# Nanobody substitutions against a Coprobacillaceae transposase domain-containing protein

The binder covers a helical face of the target and the loops beside it, a surface that mixes hydrophobic side chains with serines and a glutamate. The target is a transposase domain-containing protein from Coprobacillaceae, possibly a single domain of it. All structures and changes in binding described here are computed, and none is measured in the lab.

Target sequence: MFSNSINGAKASGAAYSIIESAKINGLKPYEYIEYILTRMTGNKLTADLLEKIMPWSEELPKNLYKNKKA

Starting nanobody: QVQLVESGGGSVQAGGSLRLSCVASGDTSIILQMGWFRQAPGKEREGVAALYTFVGITYYADSVKGRFTVSLDNAKNTVYLQMNSLKPEDTALYYCAAGLLFSRNLLSPRSYDYWGQGTQVTVSA

Computed backbone of the complex, before any changes:
């Protein structure tokens, strides 16, 4: 079972995978999910936007990190 | 656990088309990305095409861009690879792969956790 969008729908198994990806990258998982959903709301999701919201993106707000990261 | 089964391989003359299918079963709700890879005799396994399962964004190797299309059918838990304008250098064993985490390079084999057994594609001149 695959999801084509997380906009407006209850997250399926993709949320689990996104949470795990955030943890591996030192992010607060639920704050990260809220951030990417906010960035995707009302905007067309493009490859450029997706790159900027990835867990390793240097464009992520610093408050998303569990530990201070420069 | 996730199981992946490829089908649709075969022999075709150059310029022809084939459509590969990969059916996912098991705990498919946790799959975040799917990819197609290929390995020719004596060469490294290389990424061909990939997508994230939750959005319609796709990625392609330069060597197949414009000729191959990856797509997803949620109702059938199936990812497809439509291969057009096939060339002899496309001859390889093609693998379907599934990954559970965001990855920096969807065309890297290291980004994937589950693999199918492969389906042979042979393109004759």
């Amino acid at each position: 079972m695959f999801s084509n969008s997380i906009n407006g729908a209850k997250a399926s198994g993709a949320a689990y995978s996104i949470i795990e990806s955030a943890k591996i990258n030192g992010l607060k998982p639920y704050e990260y999910i809220e951030y990417i959903l906010t960035r995707m709301t009302g905007n067309k999701l493009t490859a450029d936007l997706l790159e900027k919201i990835m867990p390793w993106s240097e464009e992520l707000p610093k408050n998303l990190y569990k530990n201070k990261k420069a | 656990q996730v199981q992946l089964v490829e089908s649709g391989g075969g022999s075709v003359q150059a310029g022809g088309s084939l459509r590969l299918s990969c059916v996912a079963s098991g705990d498919t709700s946790i799959i975040l990305q799917m990819g197609w890879f290929r390995q020719a005799p004596g060469k490294e396994r290389e990424g061909v095409a990939a997508l994230y399962t939750f959005v319609g964004i796709t990625y392609y190797a330069d060597s197949v861009k414009g000729r191959f299309t990856v797509s997803l059918d949620n109702a059938k838990n199936t990812v497809y690879l439509q291969m057009n304008s096939l060339k002899p250098e496309d001859t390889a064993l093609y693998y379907c792969a599934a990954g559970l985490l965001f990855s920096r390079n969807l065309l890297s084999p290291r980004s994937y956790d589950y693999w199918g057994q492969g389906t042979q594609v042979t393109v004759s001149a």

Numbering runs sequentially along each chain, without an antibody numbering scheme. At the start, the binder's CDR1 lies along the target helix at Ala14, Ser17 and Ile18. CDR2 covers the target's Leu45 to Met54 region, while CDR3 spans its Ser17 to Ile24 stretch and reaches Trp56.

Substitutions are always in the binder. Each variant is built on and compared with the reference, the best design so far.

## Variant 1: Thr28→Val + Tyr52→His + Leu101→Ile

This combination is predicted to be harmless, with no clear gain, so the reference stays. In CDR3, Ile101 keeps leucine's packing on target Glu20, Ser21 and Ile24. His52 in CDR2 holds target Leu50 but loses Met54, and Val28 in CDR1 only grazes target Phe2. The binder's Leu100 also loses its backbone hydrogen bond to target Ser17, apparently at little net cost.

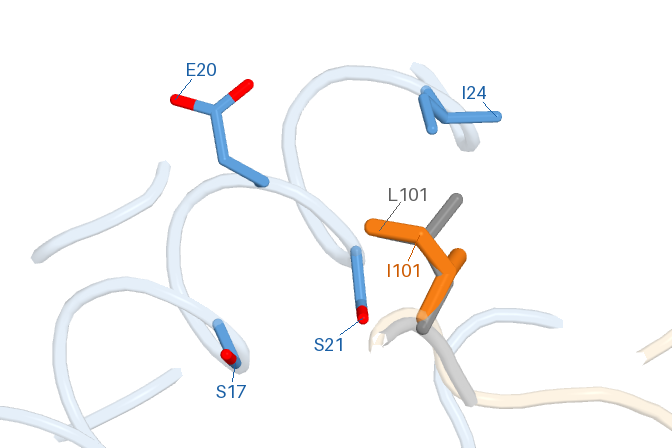
Leu101→Ile beside target Ser17, Glu20, Ser21 and Ile24, with the old side chain gray, the new one orange and target residues blue. The close-ups each come from a single predicted structure, whose polar contacts are dashed; the text goes by what most predictions agree on, which may be fewer bonds.

## Variant 2: Leu101→Val + Arg104→His

The modelled interface deteriorates with this CDR3 pair, and the binder is no longer placed with confidence. In the reference, Leu101 lies on the target helix and Arg104 on target Trp56. Both replacements are shorter and may fall short of those partners.

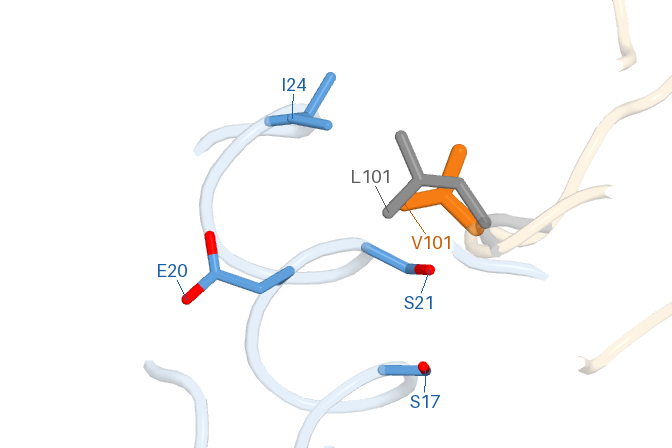
Leu101→Val with target Ser17, Glu20, Ser21 and Ile24.

## Variant 3: Tyr52→Ile + Leu101→Val

These substitutions are predicted to be very harmful, leaving no reliable pose. Isoleucine removes the ring that rests on target Leu50 and Met54, whereas the tolerated histidine keeps a ring. Val101 again accompanies a loss, though never alone.

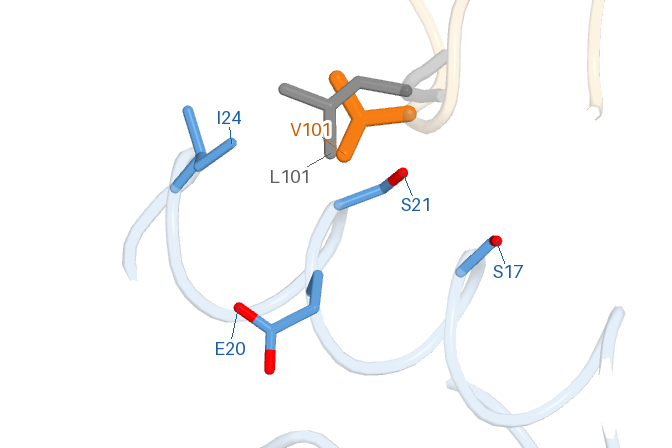
Leu101→Val near target Ser17, Glu20, Ser21 and Ile24.

## Variant 4: Thr28→Ile + Phe54→Arg

Here the modelled interface deteriorates sharply, and the pose becomes uncertain. The binder's Thr28 has no steady target contact, and its Phe54 in CDR2 only brushes target Asn4, Ser5 and Ile6. Such sparse contacts do not explain the loss.

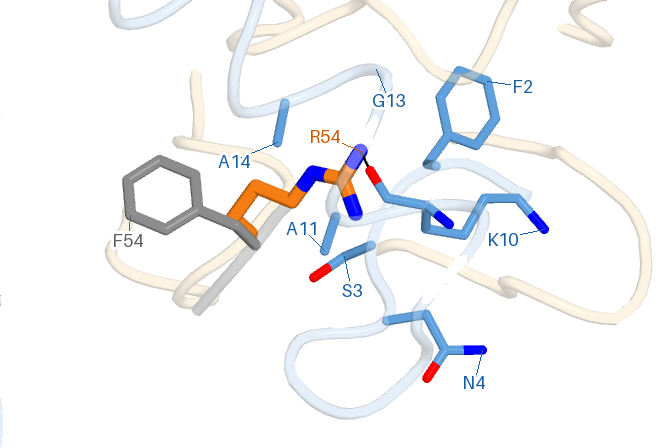
Phe54→Arg with target Phe2, Asn4, Lys10 and Ala14.

## Variant 5: Phe54→Thr + Arg104→Leu

The pair is predicted to be strongly harmful, and no dependable pose emerges. Arginine can lay its long chain and flat, charged end against a tryptophan ring, so Leu104 may be a poorer partner for target Trp56. The smaller Thr54 could also contribute.

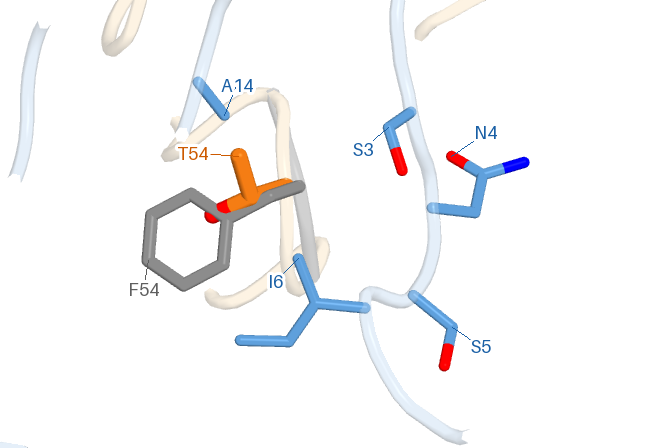
Phe54→Thr, laid onto the reference pose, with target Asn4, Ser5, Ile6 and Ala14.

## Variant 6: Leu101→Thr + Arg104→Ala

A large deterioration of the modelled interface follows, with the binder's placement unresolved. Threonine puts a short, polar side chain where leucine meets target Ile24, and alanine removes most of the side chain covering target Trp56. CDR3 plausibly loses support at both points.

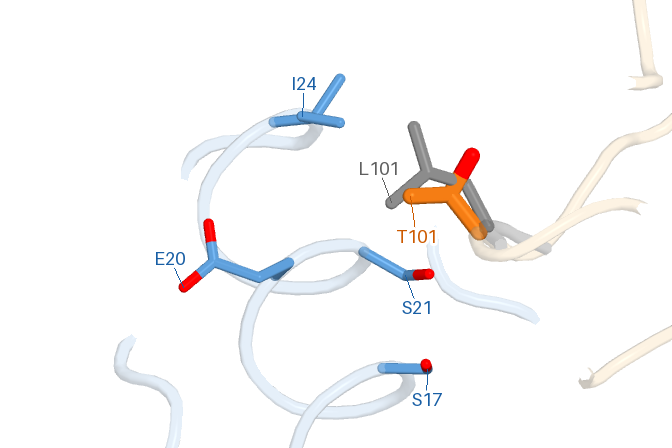
Leu101→Thr beside target Ser17, Glu20, Ser21 and Ile24.

## Variant 7: Leu32→Phe + Gly56→Ser + Leu101→Pro

Together these are predicted to be very harmful, and the model settles on no pose. Phenylalanine may crowd the space where Leu32 of CDR1 meets target Ala14, Ser17 and Ile18, while proline may distort CDR3. The binder's Gly56 has no steady target contact to lose.

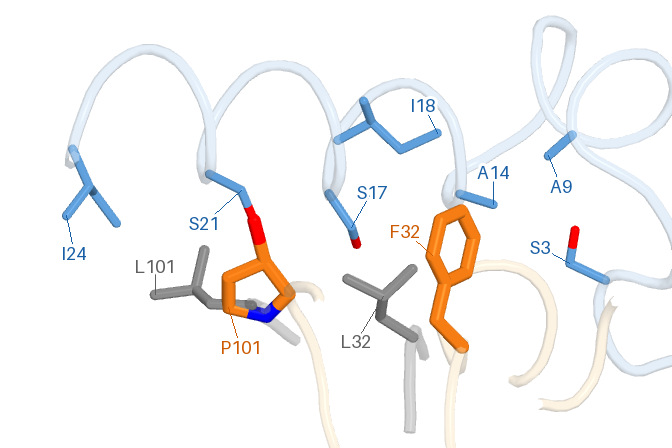
Leu32→Phe + Leu101→Pro with target Ala14, Ser17, Ile18, Ser21 and Ile24.

## Variant 8: Ile31→Gln + Ser103→Trp

The modelled interface deteriorates severely, with no trustworthy pose. The binder's Ile31 makes no steady target contact, and its Ser103 only skims target Trp56. Contacts leave the cause open, though a bulky tryptophan might not fit this part of CDR3.

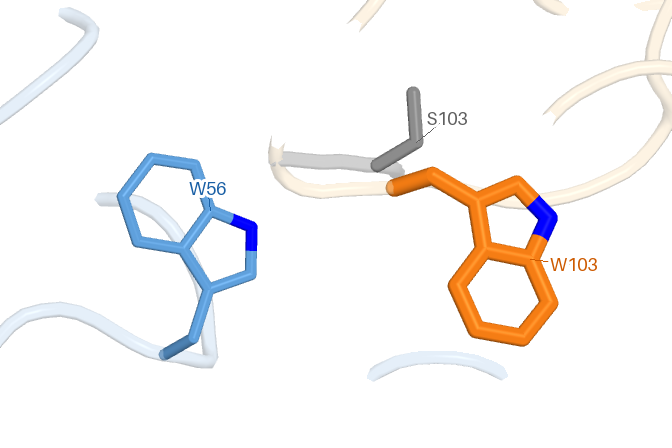
Ser103→Trp next to target Trp56.

## Variant 9: Phe54→Leu + Ile57→Phe + Leu100→Trp

The modelled interface improves, and all three substitutions enter the reference. The pose shifts. Leu54 packs against target Phe2, Ile6 and Ala14, where phenylalanine made only glancing contacts nearby. Phe57 in CDR2 covers the same target Leu45, Thr46, Ala47 and Leu50 as isoleucine.

In CDR3, Trp100 keeps the backbone hydrogen bond to target Ser17 and adds packing on Tyr16, Ser17 and Glu20. Its broad ring seems well suited to this helix face, but the gain cannot be assigned to one substitution.

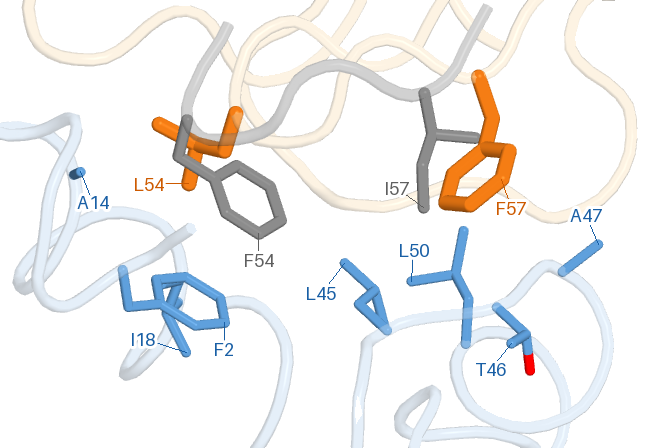
Ile57→Phe + Phe54→Leu with target Phe2, Ala14, Leu45, Ala47 and Leu50.

## Variant 10: Leu54→Lys + Phe57→Val

This pair is predicted to be harmless, and the reference is unchanged. Lys54 retains only target Ala14, while Val57 keeps target Ala47 and Leu50 but gives up Leu45 and Thr46. The lost contacts appear dispensable, which hints that Trp100 matters to the preceding gain.

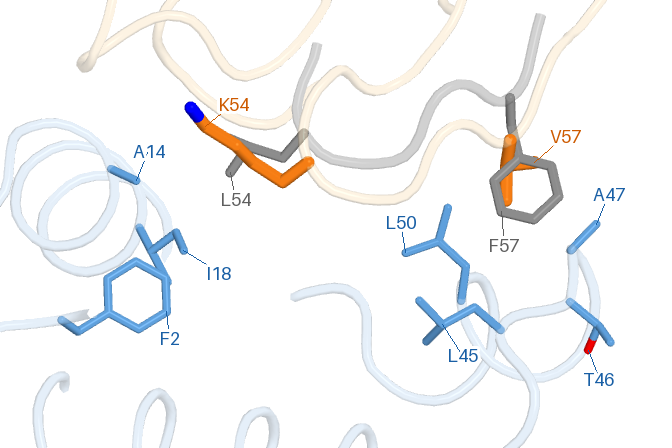
Phe57→Val + Leu54→Lys with target Phe2, Ala14, Leu45, Ala47 and Leu50.

## Variant 11: Leu32→Asn + Leu54→Ile + Ser103→Asn

The modelled interface deteriorates greatly, and its geometry becomes unreliable. Asparagine brings a polar amide to where Leu32 packs on target Ser17 and Ile18, a possible mismatch. Branching at binder position 54 or added bulk at 103 could also be responsible.

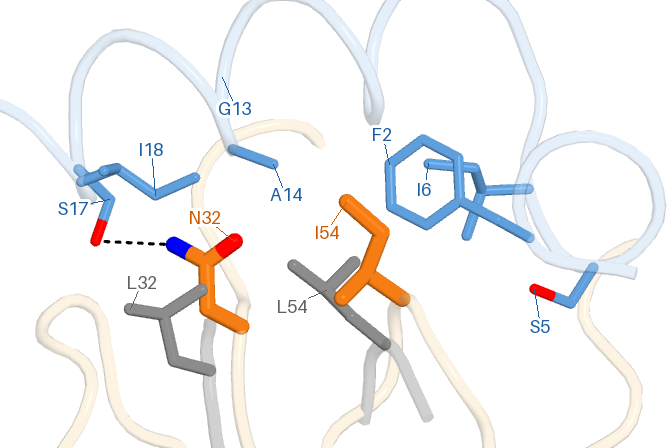
Leu54→Ile + Leu32→Asn with target Phe2, Ile6, Ala14, Ser17 and Ile18.

## Variant 12: Leu32→Trp + Tyr59→Phe

These changes are predicted to be highly harmful, leaving the pose in doubt. The binder's Tyr59, in marginal contact with target Leu50, loses just a hydroxyl. Crowding of the target helix by Trp32 seems the likelier cause, in line with the Phe32 variant.

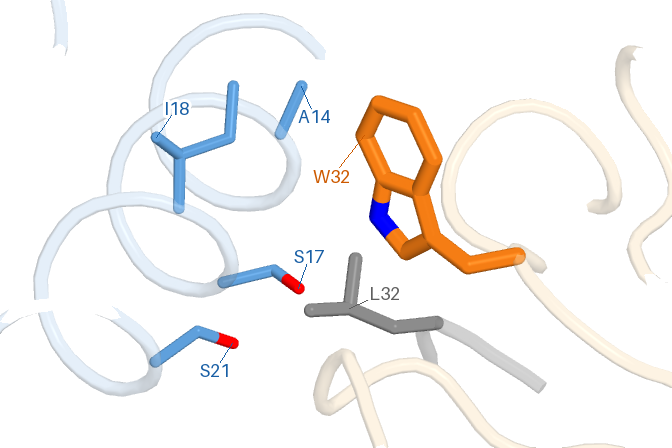
Leu32→Trp against target Ala14, Ser17, Ile18 and Ser21.

## Variant 13: Leu54→Asn + Leu101→Asn

With both asparagines, the modelled interface deteriorates sharply and no convincing pose remains. Leu54 packs on target Phe2, Ile6 and Ala14, and Leu101 on target Glu20 and Ile24. Short amides probably replace this packing poorly, lacking even the hydrocarbon stem of the tolerated Lys54.

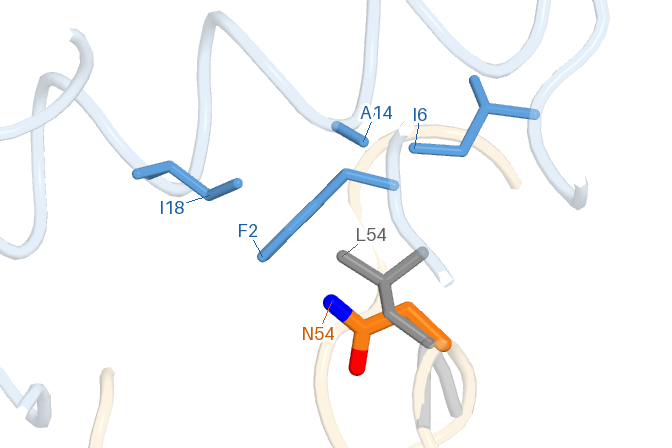
Leu54→Asn, laid onto the reference pose, with target Phe2, Ile6, Ala14 and Ile18.

## Variant 14: Val55→Tyr + Phe102→Leu

The pair is predicted to be helpful and becomes the reference. Tyr55 in CDR2 keeps valine's contacts with target Leu45 and Leu50 and extends to Met54. Leu102 in CDR3 lets go of that methionine but retains target Ile18, Ser21, Pro55 and Trp56, along with the backbone hydrogen bond to Ser21. Leucine may fit this largely hydrophobic site more easily, although the two effects are not separated.

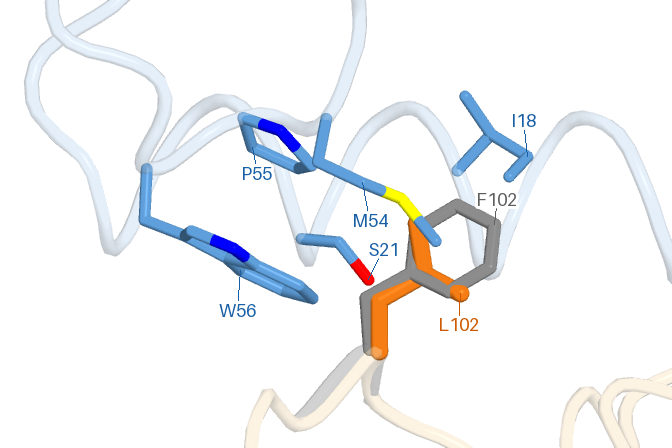
Phe102→Leu among target Ile18, Ser21, Met54, Pro55 and Trp56.

## Variant 15: Tyr55→Asn + Leu102→Tyr

A steep deterioration of the modelled interface results, without a credible pose. Asn55 offers a polar group to target Leu45, Leu50 and Met54. Since phenylalanine fits at binder position 102, any trouble from tyrosine there may come from burying its hydroxyl.

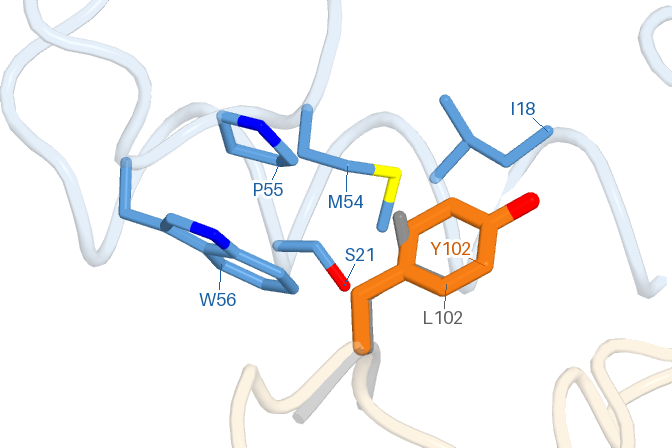
Leu102→Tyr among target Ile18, Ser21, Met54, Pro55 and Trp56.

## Variant 16: Leu32→Val + Tyr52→Val + Tyr59→Leu

This set is predicted to be very harmful, and the binder cannot be placed reliably. Val52 removes the ring over target Leu50 and Met54, echoing the Ile52 variant. Val32 shortens the side chain facing target Ser17 and Ile18, and Leu59 removes another ring near Leu50, so the cause is ambiguous.

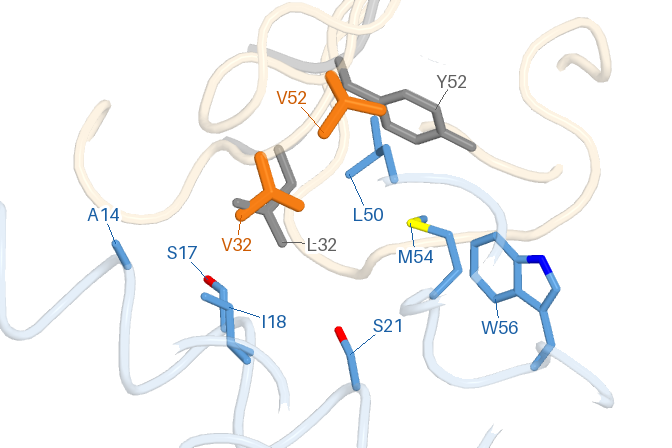
Leu32→Val + Tyr52→Val with target Ser17, Ile18, Leu50 and Met54.

## Variant 17: Tyr52→Trp + Leu101→Phe + Arg104→Ile

The modelled interface deteriorates heavily, and the pose is again uncertain. Larger side chains may not fit where Tyr52 meets target Leu50 and Met54, or where Leu101 meets target Glu20 and Ile24. Isoleucine also removes the arginine lying on target Trp56.

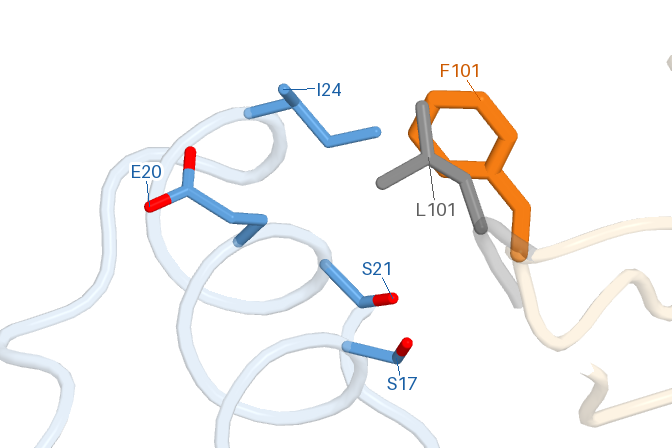
Leu101→Phe, laid onto the reference pose, with target Ser17, Glu20, Ser21 and Ile24.

## Variant 18: Phe57→Ile + Ser103→Ala

The modelled interface is essentially unchanged, so the reference stands. Ile57 keeps target Thr46, Ala47 and Leu50 but loses Leu45, while the binder's Leu102 picks up target Met54. Ala103, like serine, only grazes target Trp56. Position 57 again appears not to need a ring.

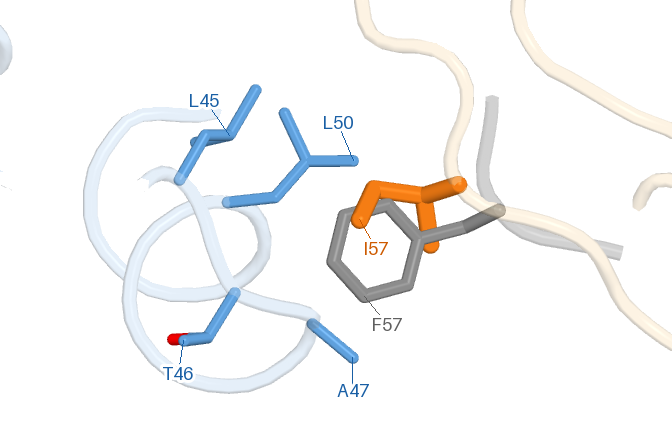
Phe57→Ile with target Leu45, Thr46, Ala47 and Leu50.

## Variant 19: Leu32→Val + Tyr55→Val

These substitutions are predicted to be helpful and are carried forward. Val32 only brushes target Ser17, giving up leucine's packing there and on Ile18. Val55 restores the starting residue, keeping target Leu45 and Leu50 but losing Met54, and Trp100 stops packing on target Ser17.

Lost contacts do not explain a gain, though smaller side chains may let the loops settle better. The result also suggests that variant 16 suffers from its changes at binder position 52 or 59.

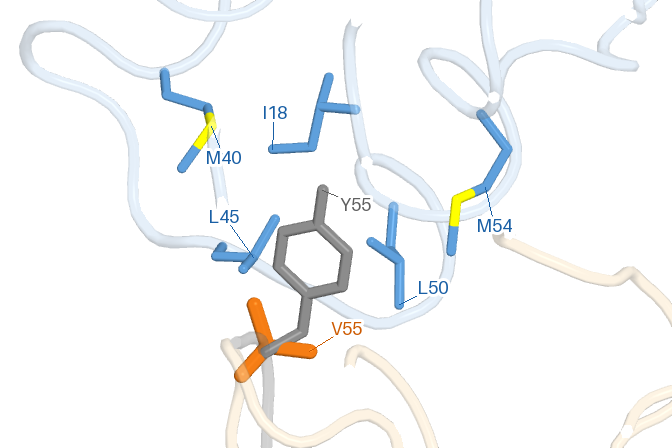
Tyr55→Val with target Ile18, Met40, Leu45, Leu50 and Met54.

## The resulting design

Variant 19 is the best design overall. It carries Leu32→Val + Phe54→Leu + Ile57→Phe + Leu100→Trp + Phe102→Leu, and its modelled interface is confident and much improved over the start.

Final nanobody: QVQLVESGGGSVQAGGSLRLSCVASGDTSIIVQMGWFRQAPGKEREGVAALYTLVGFTYYADSVKGRFTVSLDNAKNTVYLQMNSLKPEDTALYYCAAGWLLSRNLLSPRSYDYWGQGTQVTVSA

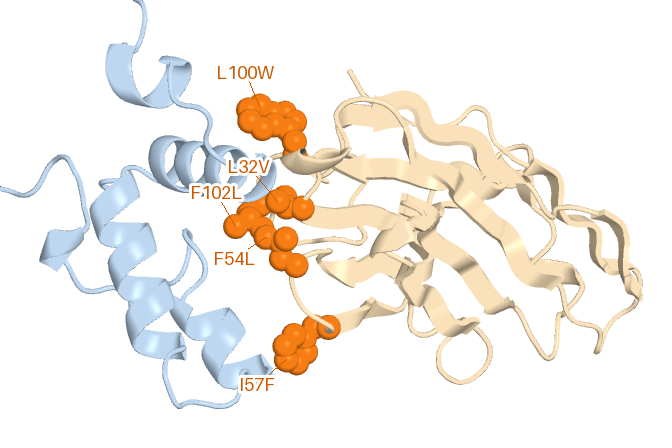
The whole final complex, with the target pale blue, the binder pale orange and side chains that differ from the start as orange spheres.

## What the predictions favor

Along the target helix, the predictions favor backbone hydrogen bonds from binder Ser29 to Ala14, from Ile30 and Trp100 to Ser17, and from Leu102 to Ser21. CDR3 does best with tryptophan at 100 over target Tyr16 and Glu20, leucine or isoleucine at 101 against target Ile24, and leucine at 102 against target Pro55 and Trp56. Arg104 also covers that tryptophan, and every variant replacing it fares worse.

The hydrophobic patch around target Leu50 favors a modest ring at binder position 52, valine or tyrosine at 55, and a hydrophobic residue of flexible size at 57. Leucine at binder position 54 suits target Ala14 and Ile18, though lysine is tolerated. Positions 32 and 103 appear best kept small.

The predictions disfavor aromatic bulk at binder positions 32 and 103, loss of the ring at 52, and short polar side chains at 32, 54, 55 and 101. Because every variant combines substitutions, these preferences remain inferences.